# Shaping a nanobody against a SpoIIAA-like protein

The starting design is a 121-residue nanobody with no reliably predicted way of sitting on its target, a SpoIIAA-like protein from Flavobacteriaceae.

Target sequence: MQEQLDFCELDFYENYVICRINEGEEIDAKKNNLQTDAIIKHFKGKPFVYITHRVNSYSVDPKIYYDSSEIESLVGFAVVGNTYLAVSNAEIEKLFLKKPFEIFTELDEAVDWAHTILKSK

Starting nanobody: QVQLQESGGGLVQAGGSLRLSCAASGRTSSIYDMGWYRQAPGKERELVATIKPSGRPVYADSVRGRFTIARDNAKNTVYLQMNSLNPEDTAVYYCNAIAEKGDTDEVAKYWGQGTQVTVSS

Modelled complex:
């Protein structure tokens, strides 16, 4: 199931979501809250893994990850990207999230990881 | 295309110091960032420190002020000086590099085999 926000596309699966942020976006607390609210509503409080597929260039205020760390139903966070900026920025962002956080260069690796995380709860 | 070899791990008493080294070989001209991750038993792998080609470092909060990362671009080697070690620093330490994947603008993460650091009290 797919949901479109002004700044991103959300592609929902049974217990994980793939997000694609639009080109040139600046992700701040307001946009993060809008995205998070839509995701939590979709999963109805059940555990989920969030996968951001960085096909576009955008910026993230890493302080938003403090808020994301408080989401009990968020059990894993994956970044998928194969550009230097996507990978290098994600390594720094990892320092801010107090949840399992992994960086992949292929989407199917992240999906496999999500299944592993969700089995261990 | 890039191979990483760690050395310098071992057993040390709390309050002691160790210096890790990681030498890169292969297509070393394609390397951007180098760094160190660690993984303790039963825990997620976490970033310890990363250093850009310019020499600019970034540290995890848990090691700031105790660990120093440095790189020698001529030798394609990254070092981690670890001071004031405590038992919570016990982990396998992995060297990491972000480097070009083939002849494209794409990148991949490259990993060493890991070196054990054990801090006894």
């Amino acid at each position: 199931m797919q949901e479109q926000l002004d700044f991103c596309e959300l592609d929902f699966y049974e217990n994980y979501v793939i997000c694609r942020i639009n080109e040139g976006e600046e992700i701040d607390a307001k946009k993060n809250n809008l995205q998070t609210d839509a995701i939590i509503k979709h999963f109805k409080g059940k555990p989920f893994v969030y996968i951001t597929h960085r096909v576009n260039s955008y910026s993230v205020d890493p302080k938003i990850y403090y808020d994301s760390s408080e989401i009990e139903s968020l059990v894993g966070f994956a970044v998928v990207g194969n550009t230097y900026l996507a990978v290098s920025n994600a390594e720094i962002e990892k320092l801010f999230l107090k949840k399992p956080f992994e960086i992949f260069t292929e989407l199917d690796e992240a999906v496999d990881w999500a299944h592993t995380i969700l089995k261990s709860k | 295309q890039v191979q990483l070899q760690e050395s310098g791990g071992g057993l040390v008493q709390a309050g002691g110091s160790l210096r890790l080294s990681c030498a890169a070989s292969g297509r070393t001209s394609s390397i951007y960032d180098m760094g160190w991750y660690r993984q303790a038993p039963g825990k997620e792998r976490e970033l310890v420190a990363t250093i850009k080609p310019s020499g600019r470092p970034v540290y995890a909060d848990s090691v700031r002020g105790r660990f120093t990362i440095a790189r020698d671009n001529a030798k394609n080697t990254v070092y981690l000086q670890m001071n004031s070690l405590n038992p919570e620093d016990t982990a396998v330490y992995y060297c990491n590099a972000i480097a070009e994947k083939g002849d494209t603008d794409e990148v991949a993460k490259y990993w060493g085999q890991g070196t054990q650091v054990t801090v006894s009290s």

All structures and binding effects here are computed, and only experiments could confirm them. Each step makes one or two replacements in the best design so far and is compared with it. Residues are numbered sequentially along each chain, not by an antibody scheme.

## The three binding loops

Step 1. What's the verdict on T50R?

Prediction: Neutral, with binding about the same. Binder Thr50, in the CDR2 loop, becomes a long, positively charged arginine. Neither version settles into a trustworthy pose, and threonine stays.

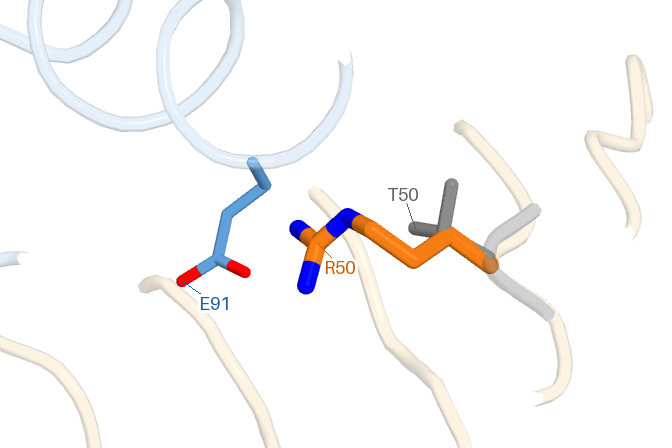
T50R, with the old side chain in gray, the new one in orange and target Glu91 in blue. These views use one predicted model apiece and draw its polar contacts as dashes; the discussion ignores those that don't recur across predictions.

Step 2. How does V107Q alter the interaction with the target?

Prediction: The interaction is diminished. Binder Val107, in CDR3, trades a compact nonpolar side chain for a longer polar amide. The docking is uncertain before and after, so no particular contact can be blamed.

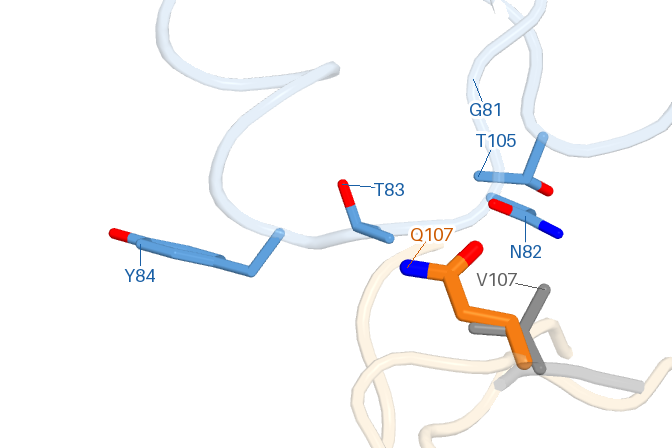
V107Q, with the old binder laid onto the new pose, near target Asn82, Thr83 and Tyr84.

Step 3. Might D33L be expected to bind more poorly?

Prediction: Yes, poorer binding is expected. Leucine removes the charge and hydrogen-bonding oxygens of binder Asp33, in CDR1. That polarity may matter, though neither model is firm enough to identify a partner.

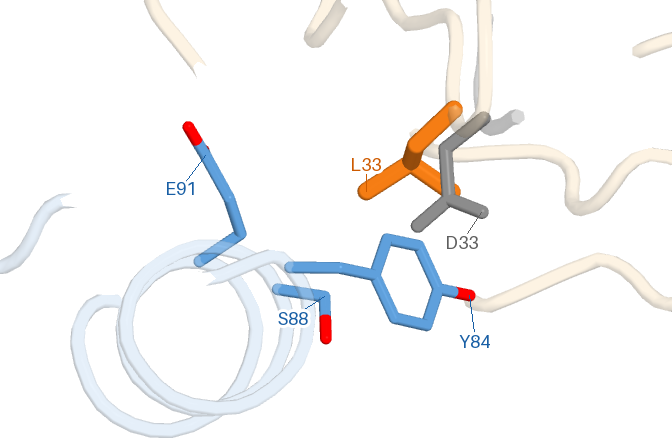
D33L beside target Tyr84, Ser88 and Glu91.

Step 4. Does V107T bind better or worse than the best design so far?

Prediction: Worse; modelled binding drops. Threonine has nearly the shape of binder Val107, with a hydroxyl in place of a methyl. The pose remains unresolved, but the comparison suggests that nonpolar character counts here.

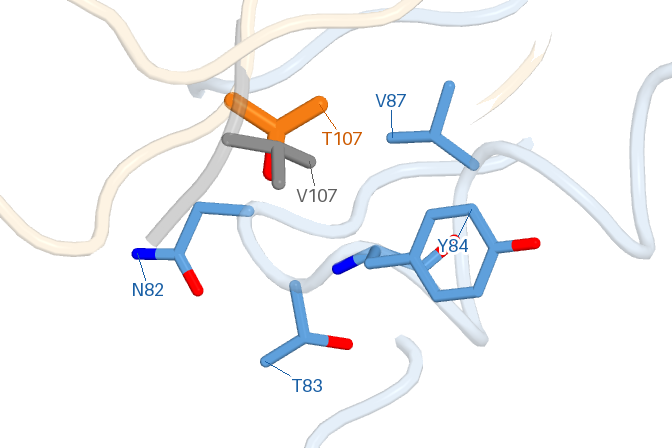
V107T with target Asn82, Thr83, Tyr84 and Val87.

Step 5. What's the verdict on D33I?

Prediction: Unfavourable, with weaker binding expected. Isoleucine branches closer to the backbone than leucine, yet it too falls short of binder Asp33. There are no dependable contacts to say why.

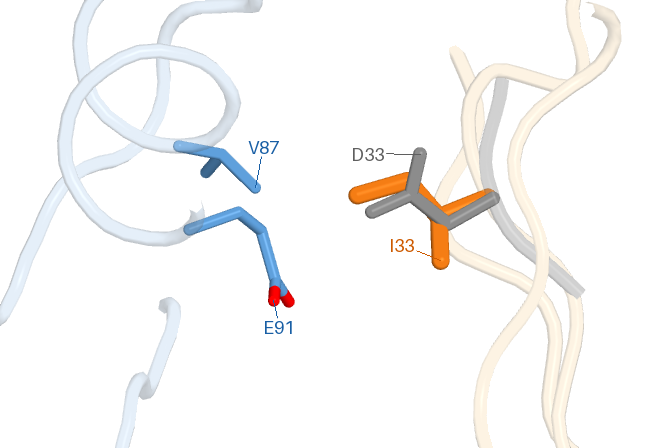
D33I near target Val87 and Glu91, with the old binder overlaid on the new pose.

Step 6. How do Y32S and K101Y together alter the interaction?

Prediction: They weaken it. The binder loses an aromatic ring in CDR1 and swaps a positive charge for a ring in CDR3. Its placement stays uncertain, and the two effects cannot be separated.

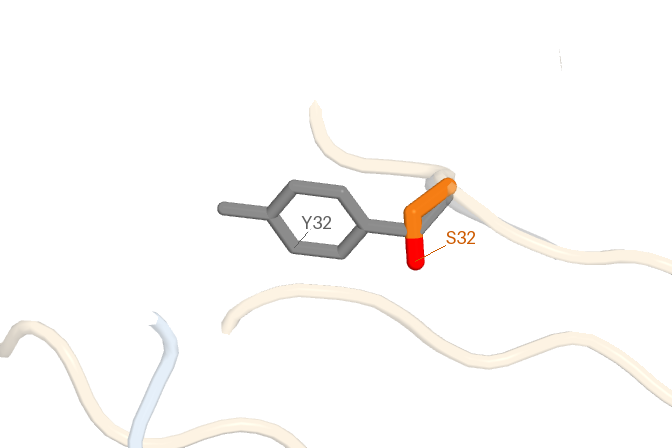
Y32S, with the old binder overlaid on the new pose and no target residue close enough to draw.

Step 7. Might V107N bind the target more poorly?

Prediction: Yes, it should bind less well. Asparagine is shorter than glutamine but also a poor substitute for binder Val107. Polarity looks a likelier cause than length, although no reliable pose backs this up.

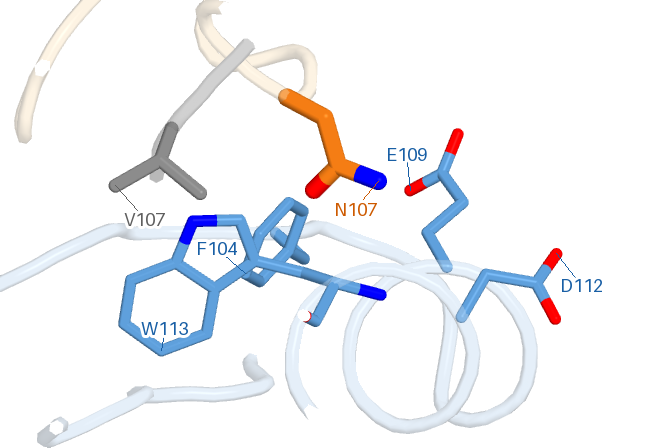
V107N near target Phe104, Glu109, Asp112 and Trp113, with the old binder laid onto the new pose.

Step 8. Is Y32D a better or worse candidate than the best design so far?

Prediction: Worse; computed binding falls. The broad ring of binder Tyr32 gives way to a small acid. Either the lost surface or the added charge could be responsible, and the unsettled models cannot tell which.

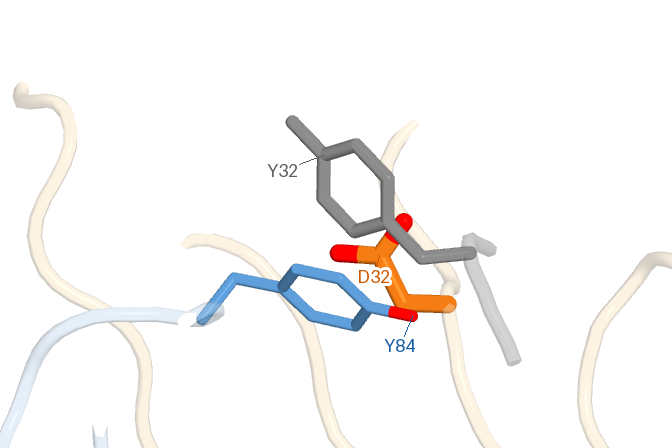
Y32D beside target Tyr84.

Step 9. What's the verdict on V107E?

Prediction: Unfavourable, with weaker modelled binding. Glutamate puts a negative charge in place of binder Val107, again without a convincing pose. Every polar replacement so far has lost to valine, which suggests a preference for hydrocarbon here.

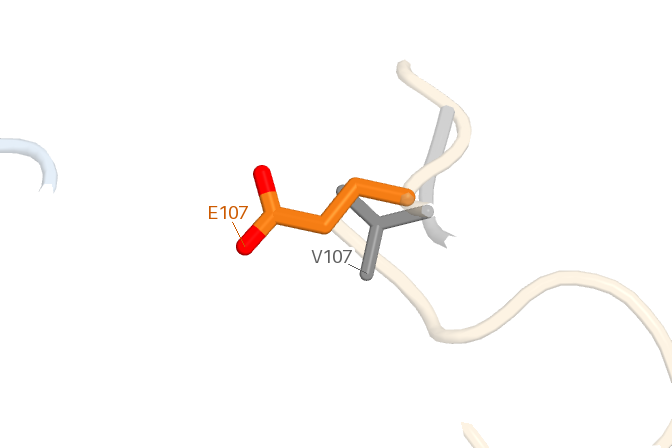
V107E, with the old binder superimposed on the new pose and no target residue within drawing distance.

Step 10. What does D33V do to the interaction?

Prediction: It diminishes it. Valine joins leucine and isoleucine in failing to replace binder Asp33, so the acid's chemistry probably matters, though the contacts remain unknown. The starting design is still the best design so far.

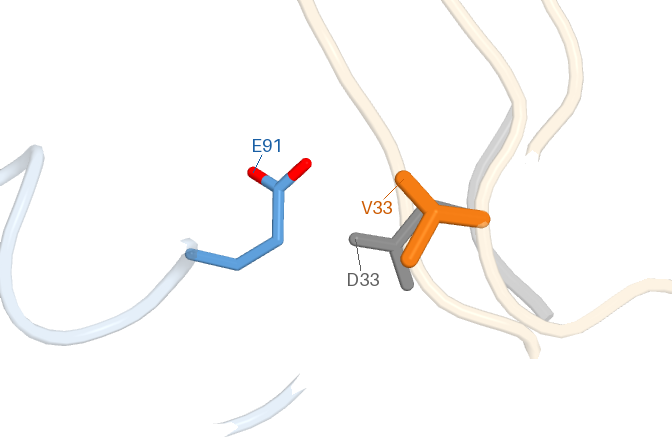
D33V near target Glu91, with the old binder overlaid on the new pose.

## CDR2 and its neighbouring loops

Step 11. Might P53V be expected to bind more poorly?

Prediction: No; it should bind better. With Pro53 in CDR2, the binder has no clear placement. With Val53 it has one, and the valine rests against Tyr84 on a target helix.

Valine offers a nonpolar surface that suits an aromatic ring. Removing proline also frees the backbone, which may help the loop fit. Either could explain the gain, and P53V is carried forward.

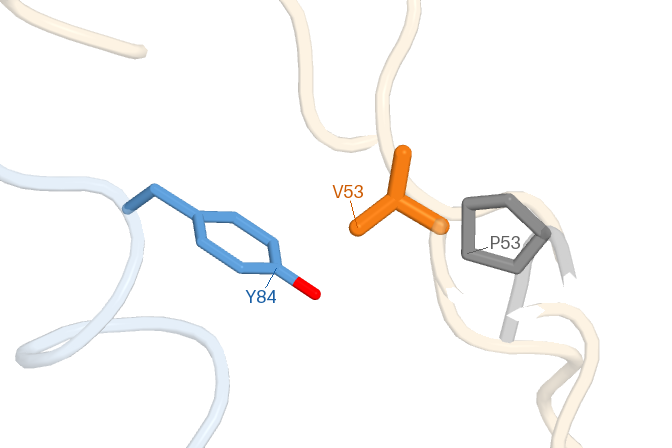
P53V beside target Tyr84.

Step 12. With Y32K and E106K together, is binding better or worse?

Prediction: Better; modelled binding improves. Binder Lys32 lies against target Tyr84 as the tyrosine did, something lysine's long hydrocarbon stem allows. In CDR3, binder Lys106 still touches target Asn82 but loses the hydrogen bond that glutamate made to it.

Elsewhere, binder Ile98 gains contact with target Tyr84, while binder Lys101 loses its salt bridge to the target's own Glu106. The extra packing may outweigh the lost polar contacts, but neither replacement can take the credit alone. Both are kept.

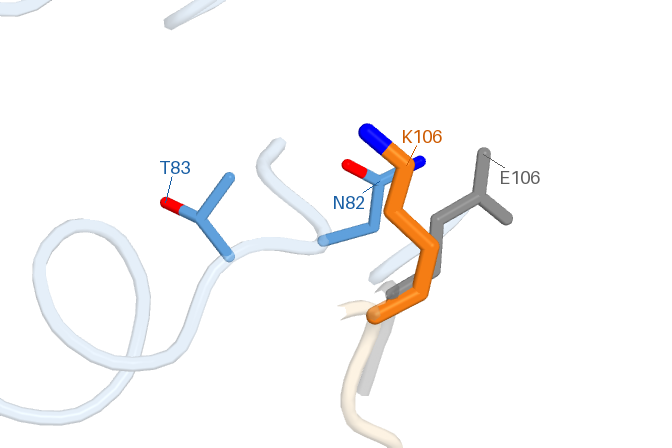
E106K with target Asn82 and Thr83.

Step 13. How does K52Y alter the interaction?

Prediction: The interaction is greatly diminished. Binder Lys52, in CDR2, hydrogen-bonds to both the backbone and side chain of target Ser88, forms a salt bridge with Glu91 and leans on Ile92. With tyrosine, the binder no longer docks convincingly.

A rigid, neutral ring cannot supply that salt bridge and probably cannot reproduce the hydrogen bonds of lysine's flexible, charged tip. Lys52 stays.

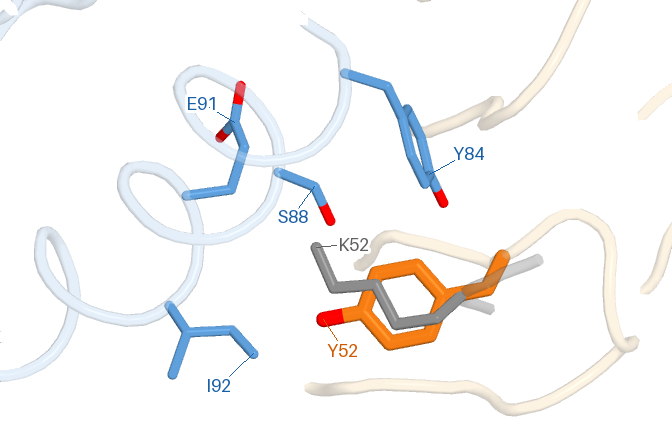
K52Y with target Tyr84, Ser88, Glu91 and Ile92.

## CDR3 around target Val87

Step 14. What's the verdict on I98V?

Prediction: Strongly unfavourable, with much weaker binding expected. Binder Ile98 nestles against target Tyr84, Val87 and Ser88. Valine is just one carbon smaller, yet the pose becomes unreliable. Isoleucine's extra reach may be needed to fill the space along this turn of helix, and Ile98 is retained.

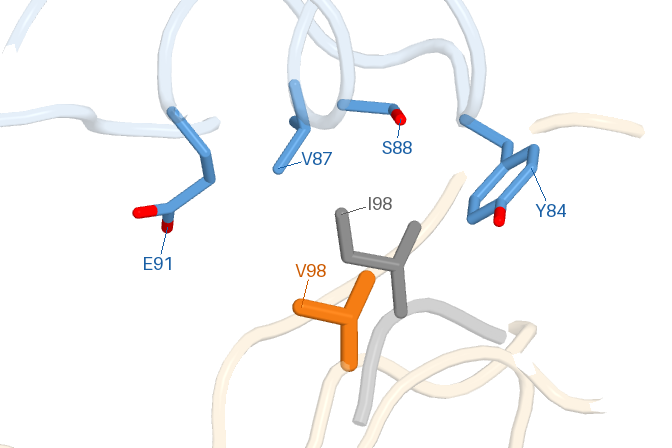
I98V with target Tyr84, Val87, Ser88 and Glu91.

Step 15. Might K109L bind the target more poorly?

Prediction: No; it should bind far better. Binder Lys109 contacts target Val87 and Ile103 and forms a salt bridge with Glu91. Leucine keeps both nonpolar partners and gives up the bridge.

A plausible reading is that this greasy patch suits leucine, which avoids the cost of pulling a charge away from water. Target Glu91 also has another positive partner in binder Lys52. K109L is carried forward.

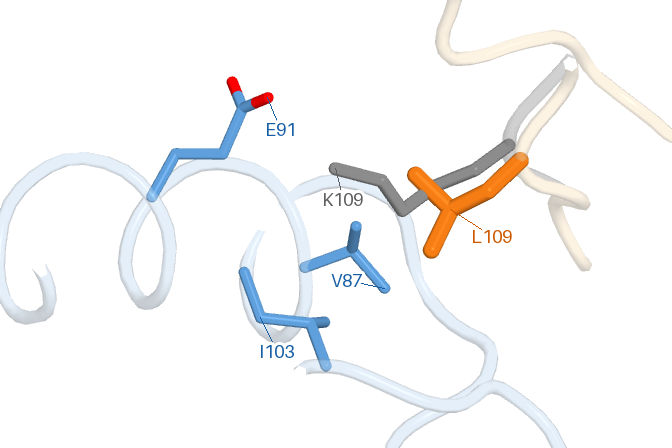
K109L with target Val87, Glu91 and Ile103.

Step 16. Does L109Y bind better or worse than the best design so far?

Prediction: Far worse; computed binding drops sharply. Like leucine, binder Tyr109 touches target Val87 and Ile103, and it adds packing and a hydrogen bond with Glu91. However, binder Tyr37 loses contact with target Lys94, and binder Ile98 comes away from target Tyr84 and Ser88.

The bulkier ring seems to gain its contacts at the expense of the surrounding fit. Leu109 stays.

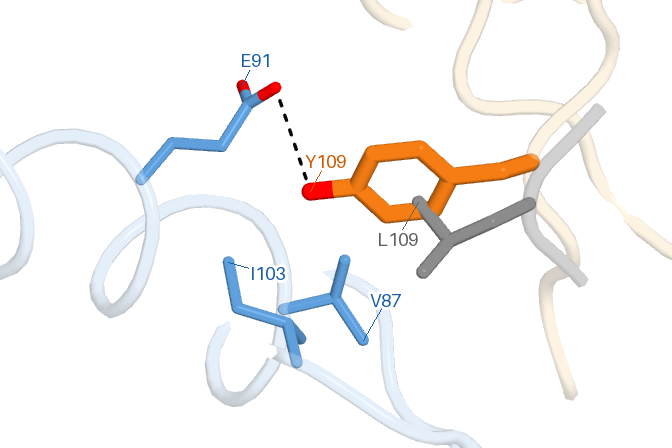
L109Y with target Val87, Glu91 and Ile103.

## The whole interface

The best design overall comes from step 15 and carries Y32K, P53V, E106K and K109L. It is predicted to bind far better than the starting nanobody, with a confidently modelled interface.

Final nanobody: QVQLQESGGGLVQAGGSLRLSCAASGRTSSIKDMGWYRQAPGKERELVATIKVSGRPVYADSVRGRFTIARDNAKNTVYLQMNSLNPEDTAVYYCNAIAEKGDTDKVALYWGQGTQVTVSS

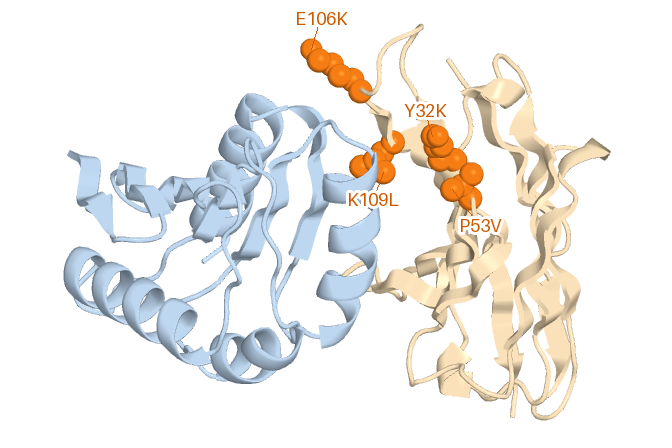
The final complex, with the target in pale blue, the binder in pale orange and the changed side chains as orange spheres.

What does this target want from a binder? The predictions favour close packing around target Tyr84, Val87 and Ile103. Binder Lys32, Val53, Ile98 and Val107 gather around Tyr84, while Leu109 covers Val87 and Ile103. Aliphatic side chains of the right size are preferred at binder positions 53, 98, 107 and 109. Nearby, target Asn82 touches binder Lys106 and shares a backbone-to-backbone hydrogen bond with binder Val107.

They also favour polar partners for target Ser88 and Glu91. Binder Lys52 engages both, and binder Asn96 and framework Tyr37 hydrogen-bond to Glu91. Binder Asp33 hydrogen-bonds to target Tyr84 and Ser88, which may explain why it beats the nonpolar replacements despite lying near the like charge of Glu91.

On the binder, the predictions argue against a nonpolar side chain at 33, a polar one at 107, aspartate at 32, shortening Ile98, and tyrosine at 52 or 109. They favour keeping a salt bridge to target Glu91 from position 52, but trading the one from position 109 for leucine's nonpolar fit.